# Nanobody mutations against a streptococcal DUF6881 protein

The target was a DUF6881 domain-containing protein from Streptococcus.

Target sequence: MKYYRTYWLQDKPDFPTWIFSEVGIDRLDTRRLEIFNNGSAKYFDSRTPFEIGVSQYPENLDELNDGGELFIKEITLEEFEEALSHYDLNSILS

Starting nanobody, numbered sequentially along the chain: QWQLVESGGGLVQAGGSLRLSCTASGFTVSKHNNAWYRQTAGNEREWVAFIDEMGSNFYAKSVKGRFTISRDNAKNTVYLQMNSLKPEDTAVYYCATRVNYDASGRLETYWGQGTPVTVSS

Folding the sequences together gives this model.
């Protein structure tokens, strides 16, 4: 498993600005936390099958980061779980 | 009331170095996401470097390994250290700060007025 933190530089209030992702060996996400500018959040896992495991993460993040709109950094499991710990995940399951 | 002022631009020979400064007033730079952009005549602003509020640094491919973004919180200042400069780095450089108004979810970008950099061959 690999874990990522993404900042999304965009102005739309209906889109997340912070994304935390757990990604499997197939480079598809298995858990995702989305945080919005107003502080609200959405959570996605295997209970949300149309919203999880849909798009592959590239092996090289430099191509995504070069666009100046998504800023993706690999993080640890501990950092990922710390981000999730701030929320009641069942209450924000999308 | 919120203001960003760039300084440190100028004329430099290829291979040289410059350090740009962006000093903020009315807000604290370390509480926000900060970026540098550059612009040549007739073109859109191009992203150069980004530092998030957690302290992670990101760079465009064209400058990675040559440029460094940093902050000095005591001086409320964001820096861009530019090394190994090339003629294609010639541009007006702008600093930007993205401000999140938490209660409303409103996001605004504040821009400085720019500092010109010319790299001669």
């Amino acid at each position: 498993m690999k874990y990522y933190r993404t900042y999304w530089l965009q102005d739309k209030p209906d889109f997340p600005t912070w994304i935390f992702s757990e990604v499997g060996i197939d480079r598809l996400d298995t858990r995702r936390l989305e945080i919005f500018n107003n502080g609200s959040a959405k959570y996605f896992d295997s209970r949300t099958p149309f919203e999880i495991g849909v798009s592959q993460y590239p092996e090289n993040l430099d191509e995504l980061n070069d666009g100046g709109e998504l800023f993706i950094k690999e993080i640890t499991l501990e950092e990922f779980e710390e981000a999730l710990s701030h929320y009641d995940l069942n209450s924000i399951l999308s | 009331q919120w203001q960003l002022v760039e300084s440190g631009g100028g004329l430099v020979q290829a291979g040289g170095s410059l350090r740009l400064s962006c000093t903020a007033s009315g807000f604290t730079v370390s509480k926000h996401n900060n970026a540098w952009y550059r612009q040549t005549a007739g073109n859109e602003r191009e992203w150069v470097a980004f530092i998030d509020e957690m302290g992670s640094n990101f760079y465009a491919k064209s400058v990675k390994g040559r440029f460094t973004i940093s902050r000095d919180n005591a001086k409320n200042t964001v820096y861009l250290q530019m090394n190994s400069l090339k003629p294609e780095d010639t541009a007006v450089y702008y600093c930007a700060t993205r401000v999140n108004y938490d209660a409303s979810g409103r996001l605004e970008t504040y821009w400085g007025q720019g500092t010109p950099v010319t790299v001669s061959s």

Every structure and outcome here was computed rather than measured, so the effects on binding are best taken as informed guesses.

## Trial 1: Y101L

We begin in the nanobody's CDR3 loop, where Y101 had no consistent contact with the target and was changed to leucine. The variant ranked about the same as the starting design, which remained the running best. Leucine found no steady partner either, so the swap probably had little to gain or lose.

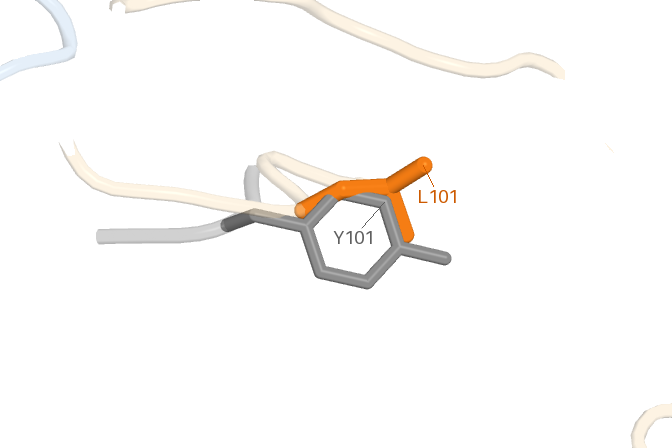
Close-up of Y101L, with the old side chain gray and the new one orange; target residues, otherwise blue, are too distant to be drawn. In every panel, a dashed line is a polar contact in that particular model; the text goes by what most predictions agree on, which may be fewer bonds.

## Trial 2: S56Y

In CDR2, S56 hydrogen-bonded to the target's R5 and rested against its K73. Replacing it with tyrosine was predicted to weaken binding, and serine stayed. The variant could not be placed reliably on the target, so its contacts were unknown. Tyrosine also carries a hydroxyl, but on a long, rigid ring that probably could not reproduce serine's short bond geometry.

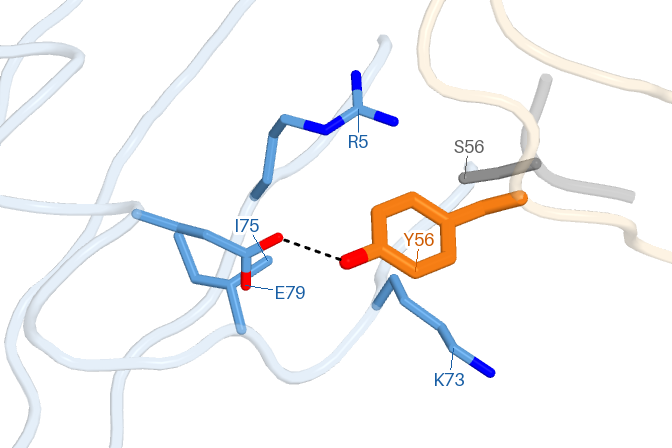
S56Y beside target residues R5, K73, I75 and E79.

## Trial 3: S56Q

The same serine, with its contacts to target R5 and K73, next became glutamine, which is polar and flexible. This ranked far worse than the running best and was dropped. Again the binding arrangement was uncertain. An ability to form hydrogen bonds was apparently insufficient here, perhaps because the site suited a short side chain.

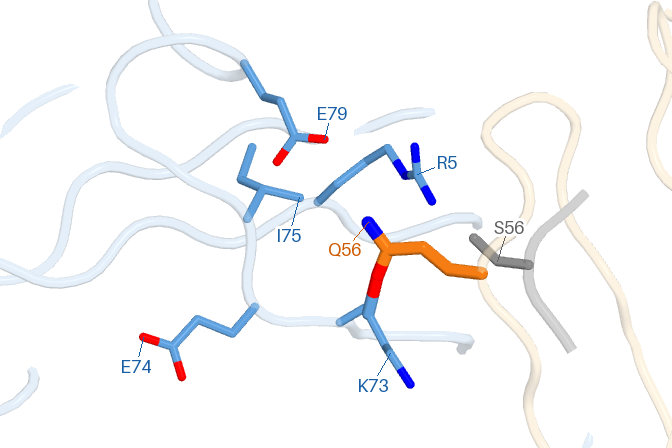
S56Q among target residues R5, K73, E74, I75 and E79.

## Trial 4: D52F

Nearby in CDR2, D52 formed a salt bridge with target R5 and touched target W18. With phenylalanine in its place, the modelled interaction got weaker, and aspartate was kept. No dependable structure emerged. An aromatic ring might seem a good neighbor for tryptophan, but it presumably could not compensate for losing the charge that paired with arginine.

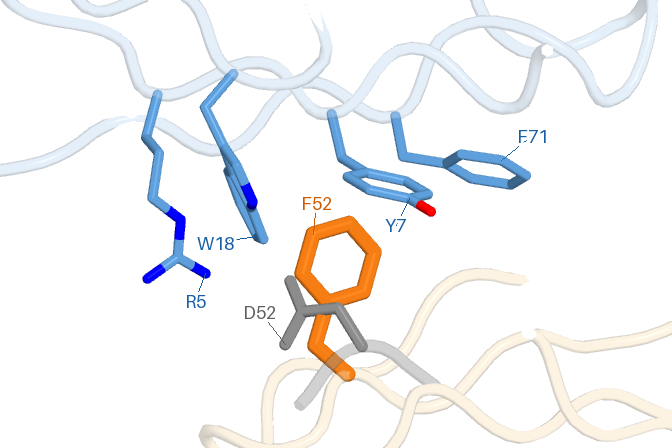
D52F with target residues R5, Y7, W18 and F71.

## Trial 5: D52T

Threonine, small and polar, was then tried in place of D52, the partner of target R5 and W18. The mutation was predicted to destabilize the complex greatly and was discarded. Its contacts could not be trusted, but since threonine is close to aspartate in size, lost charge was a likelier cause than added bulk.

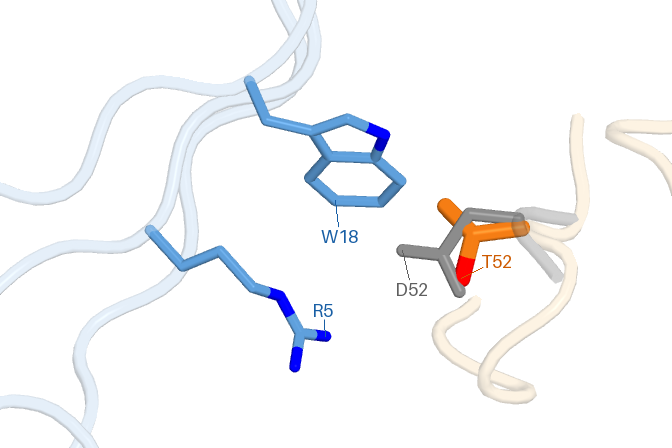
D52T laid onto the earlier design's pose, with target residues R5 and W18.

## Trial 6: R98M

Back in CDR3, R98 lay against L9 and hydrogen-bonded to the backbone of Q10, both in a target loop. Changing it to methionine was predicted to strengthen binding greatly, and this variant became the running best.

M98 kept the L9 contact and gave up the hydrogen bond. Why would that help? Leucine offers a nonpolar surface, and drawing a charged arginine out of water to sit beside it can cost more than a hydrogen bond repays. Methionine plausibly covered that surface without the penalty.

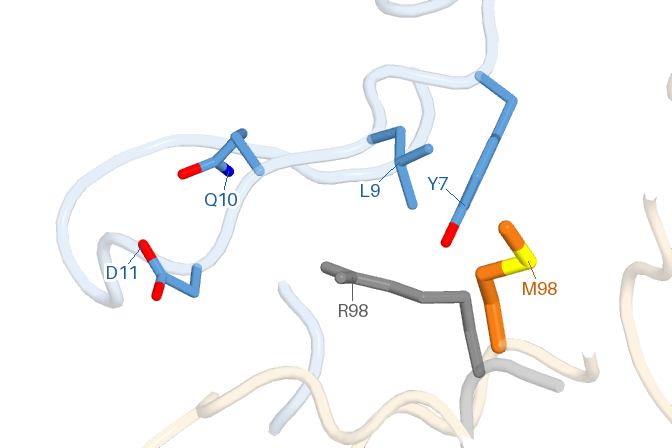
R98M next to target residues Y7, L9, Q10 and D11.

## Trial 7: D102Q

D102, farther along CDR3, only grazed the target's loop residues N37 and N38. Glutamine here left the ranking essentially unchanged and was not carried forward. Q102 settled against target N38 and G39, and the binder's L107 gained a backbone hydrogen bond to target D11. These added contacts brought no evident benefit, perhaps because such polar groups are about as well served by water.

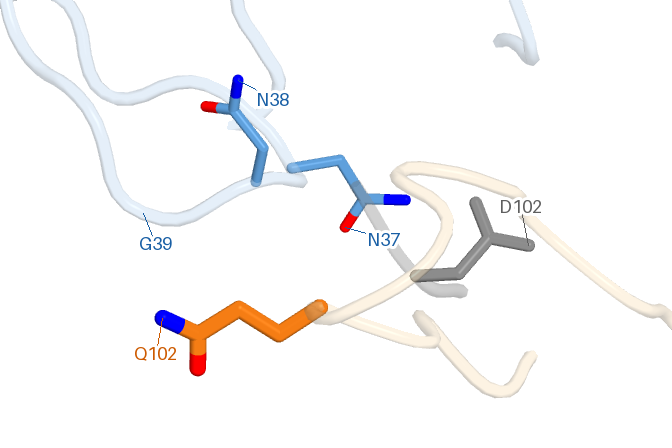
D102Q alongside target residues N37, N38 and G39.

## Trial 8: F50E

F50 in CDR2 sat against Y7 and F71, aromatic residues on the target's strands. When it became glutamate, the modelled interaction got much weaker, so phenylalanine stayed. The variant had no reliable placement. Most likely, exchanging a ring for a charge both removed nonpolar contact and put a carboxylate where it would be poorly solvated.

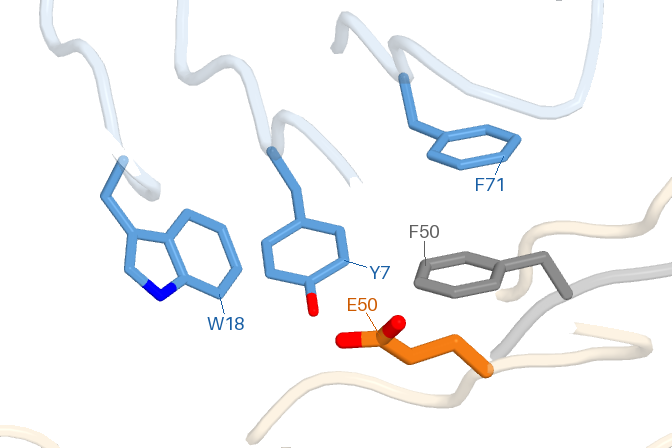
F50E with target residues Y7, W18 and F71.

## Trial 9: M98F

The binder's M98, which touched target L9, was changed to phenylalanine. This was predicted to stabilize the complex, and F98 entered the running best.

The ring still contacted L9. Elsewhere in CDR3, N100 stopped leaning on target N37 and instead touched and hydrogen-bonded to target Y7, while R106 gained a backbone hydrogen bond to N37. A broader, stiffer nonpolar side chain may have covered the leucine better, though the loop's rearrangement could also have contributed.

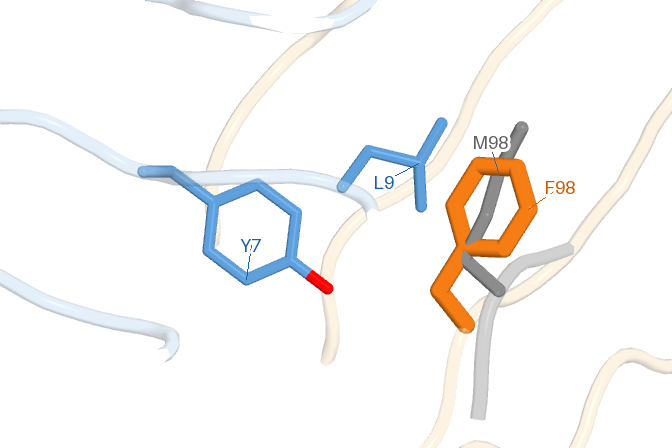
M98F near target residues Y7 and L9.

## Trial 10: N100M

The binder's N100, now touching and hydrogen-bonded to target Y7, was replaced by methionine. Predicted binding hardly changed, and the running best kept asparagine.

M100 lay against target Y7 and W18 without the hydrogen bond. The binder's M54 reached target W18 and F20, and its V99 gained a backbone hydrogen bond to target N37, but its F58 lost touch with target K73. The gains and losses may simply have cancelled.

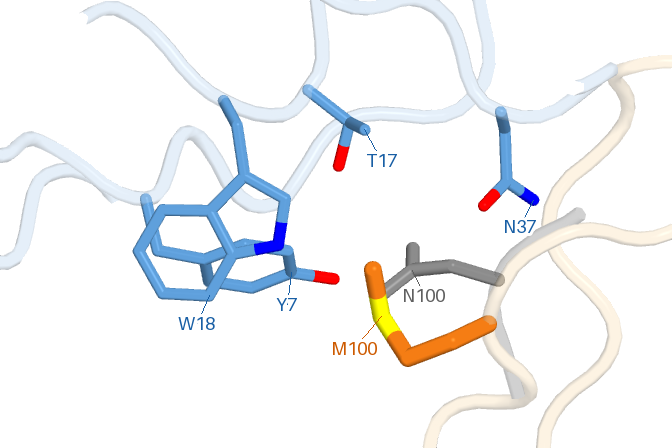
N100M amid target residues Y7, T17, W18 and N37.

## Trial 11: S56R

S56 in CDR2, still bonded to target R5 and touching K73, was changed to arginine. The variant ranked far worse and was set aside.

R56 kept the K73 contact and formed a salt bridge with target E79, while the binder's E53 formed another with R5. However, position 56 lost its hydrogen bond to R5, binder D52 left target W18, and binder R106 lost its backbone bond to target N37. As with tyrosine and glutamine, a longer side chain probably disturbed a fit that suited serine. Positive charge near R5 and K73 may have added to the cost.

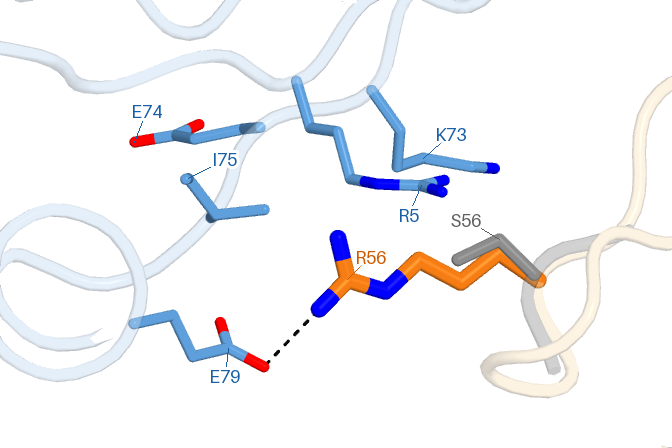
S56R with target residues R5, K73, E74, I75 and E79.

## Trial 12: M54F

M54 in CDR2 rested against target R5. With phenylalanine there, the modelled interaction got stronger, and the mutation joined F98 in the running best.

F54 retained R5 and also reached W18 and F20 on the target's strands. The binder's N100 left target Y7 and hydrogen-bonded to W18, while its F58 lost contact with target K73. The ring likely suited this patch because an aromatic face can lie against both other rings and the flat, charged end of arginine.

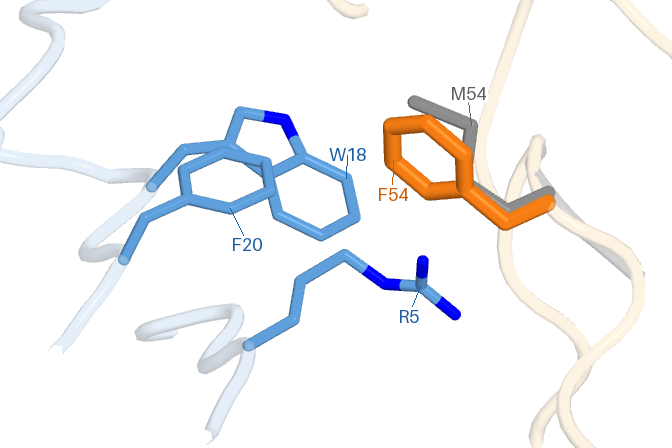
M54F beside target residues R5, W18 and F20.

## Trial 13: F98P

F98, the CDR3 residue lying against target L9, was changed to proline. This ranked worse than the running best, so phenylalanine was retained.

Proline still touched L9, but other contacts shifted. Among them, binder N100 moved its hydrogen bond from target W18 back to Y7, binder D52 lost W18, and the backbone bond to target N37 passed from binder Y101 to G105. Proline probably offered leucine less surface, and its constrained backbone may have reshaped the loop.

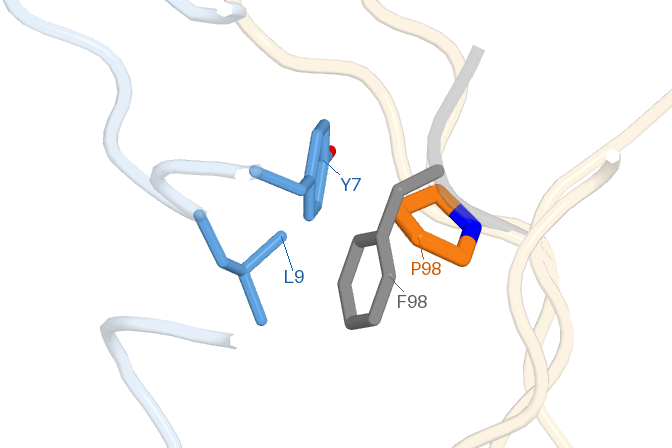
F98P near target residues Y7 and L9.

## Trial 14: D52L

The binder's D52 still paired with target R5 and touched W18. Leucine, similar in shape but nonpolar, was predicted to weaken binding sharply and was not adopted. The modelled complex was too uncertain to read contacts from, but the result suggested that shape could not stand in for the carboxylate.

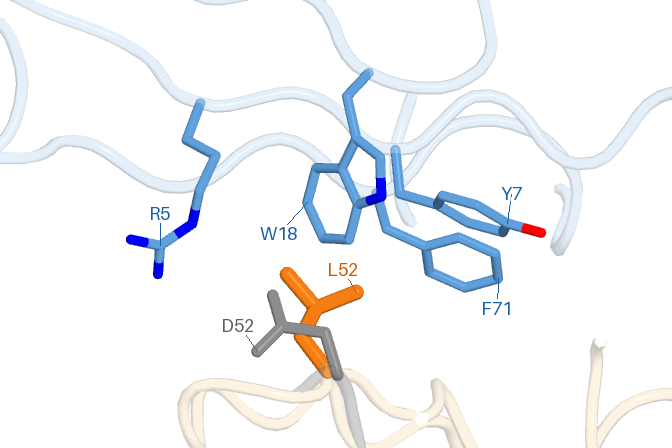
D52L laid onto the earlier design's pose, with target residues R5, Y7, W18 and F71.

## Trial 15: D52V

Valine, a more compact nonpolar residue, then replaced the same aspartate beside target R5 and W18. The variant ranked far worse, and D52 remained. It too lacked a trustworthy placement. Phenylalanine, threonine, leucine and valine differ in size and polarity, but none can form a salt bridge, which was the simplest explanation for all four results.

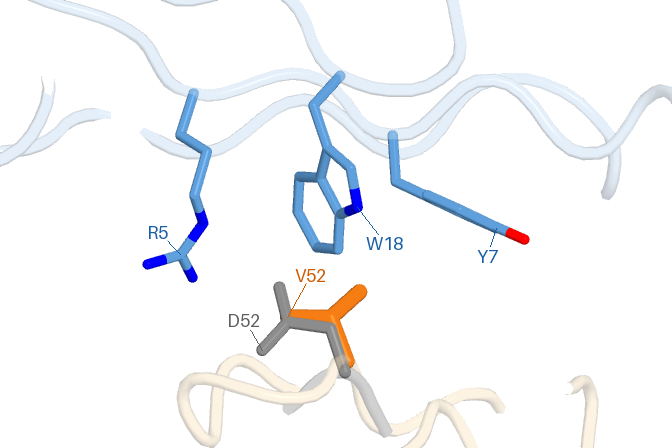
D52V with target residues R5, Y7 and W18.

## Trial 16: F58T

F58 in CDR2 spanned N65 on a target helix and F71 and I72 on a target strand. Its mutation to threonine was predicted to destabilize the complex severely, and the running best was unchanged.

T58 still met N65 and F71 but no longer reached I72. Some contacts appeared elsewhere, while CDR3 lost hydrogen bonds to target W18 and N37 and its contact with P13. The small side chain probably could not fill the space that the ring had occupied between helix and strand.

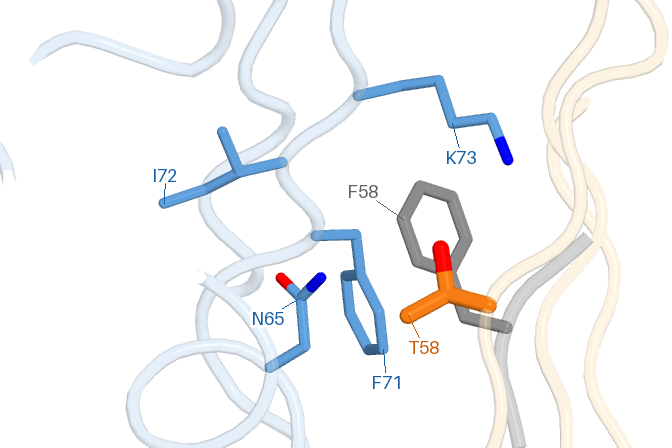
F58T among target residues N65, F71, I72 and K73.

## Trial 17: G105P

G105 in CDR3 only brushed the target's P13, N37 and N38. Proline in its place ranked about level with the running best, and glycine stayed.

P105 made the same glancing contacts. Around it, binder S104 gained backbone hydrogen bonds to target N37 and N38, binder Y101 traded target N37 and G39 for W18, and binder R106 lost target P13. The loop seemed able to adopt different arrangements of similar merit.

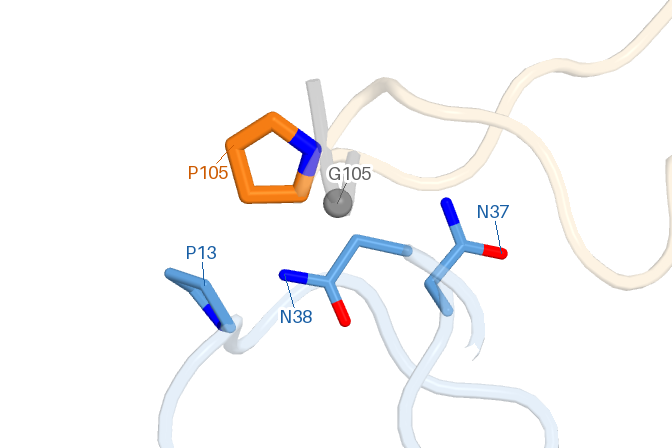
G105P alongside target residues P13, N37 and N38.

## The design with M54F and R98F

The best design overall carried M54F and R98F, the latter reached by way of methionine. It ranked far better than the start, and its interface was predicted with confidence.

Final sequence: QWQLVESGGGLVQAGGSLRLSCTASGFTVSKHNNAWYRQTAGNEREWVAFIDEFGSNFYAKSVKGRFTISRDNAKNTVYLQMNSLKPEDTAVYYCATFVNYDASGRLETYWGQGTPVTVSS

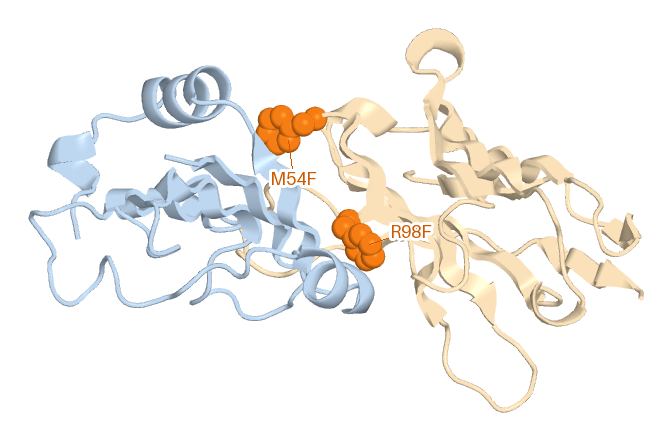
The whole final complex, with the target pale blue, the binder pale orange and the side chains changed by M54F and R98F as orange spheres.

So what did this target want from a binder? The predictions favored aromatic side chains over its nonpolar patches: binder F50 against target Y7 and F71, F54 against R5, W18 and F20, and F58 against N65, F71 and I72. Facing target L9, position 98 did best with a large nonpolar residue, with phenylalanine ahead of methionine and methionine far ahead of arginine.

They also favored specific polar partners for target R5, namely a negatively charged aspartate at binder position 52 and a small, hydrogen-bonding serine at 56. The framework's W47 and K61 contacted target D66, and its K64 paired with target D62, but their importance was not tested. The mutations tried at CDR3 positions 100, 101, 102 and 105 made little difference.

The predictions argued against removing the charge at 52, lengthening the side chain at 56, putting an acid at 50, shrinking the ring at 58 to a small residue, or using arginine or proline at 98. Extra contacts alone did not ensure a better ranking. The gains came from matching nonpolar side chains to nonpolar target surface while keeping the polar partners of R5 in place.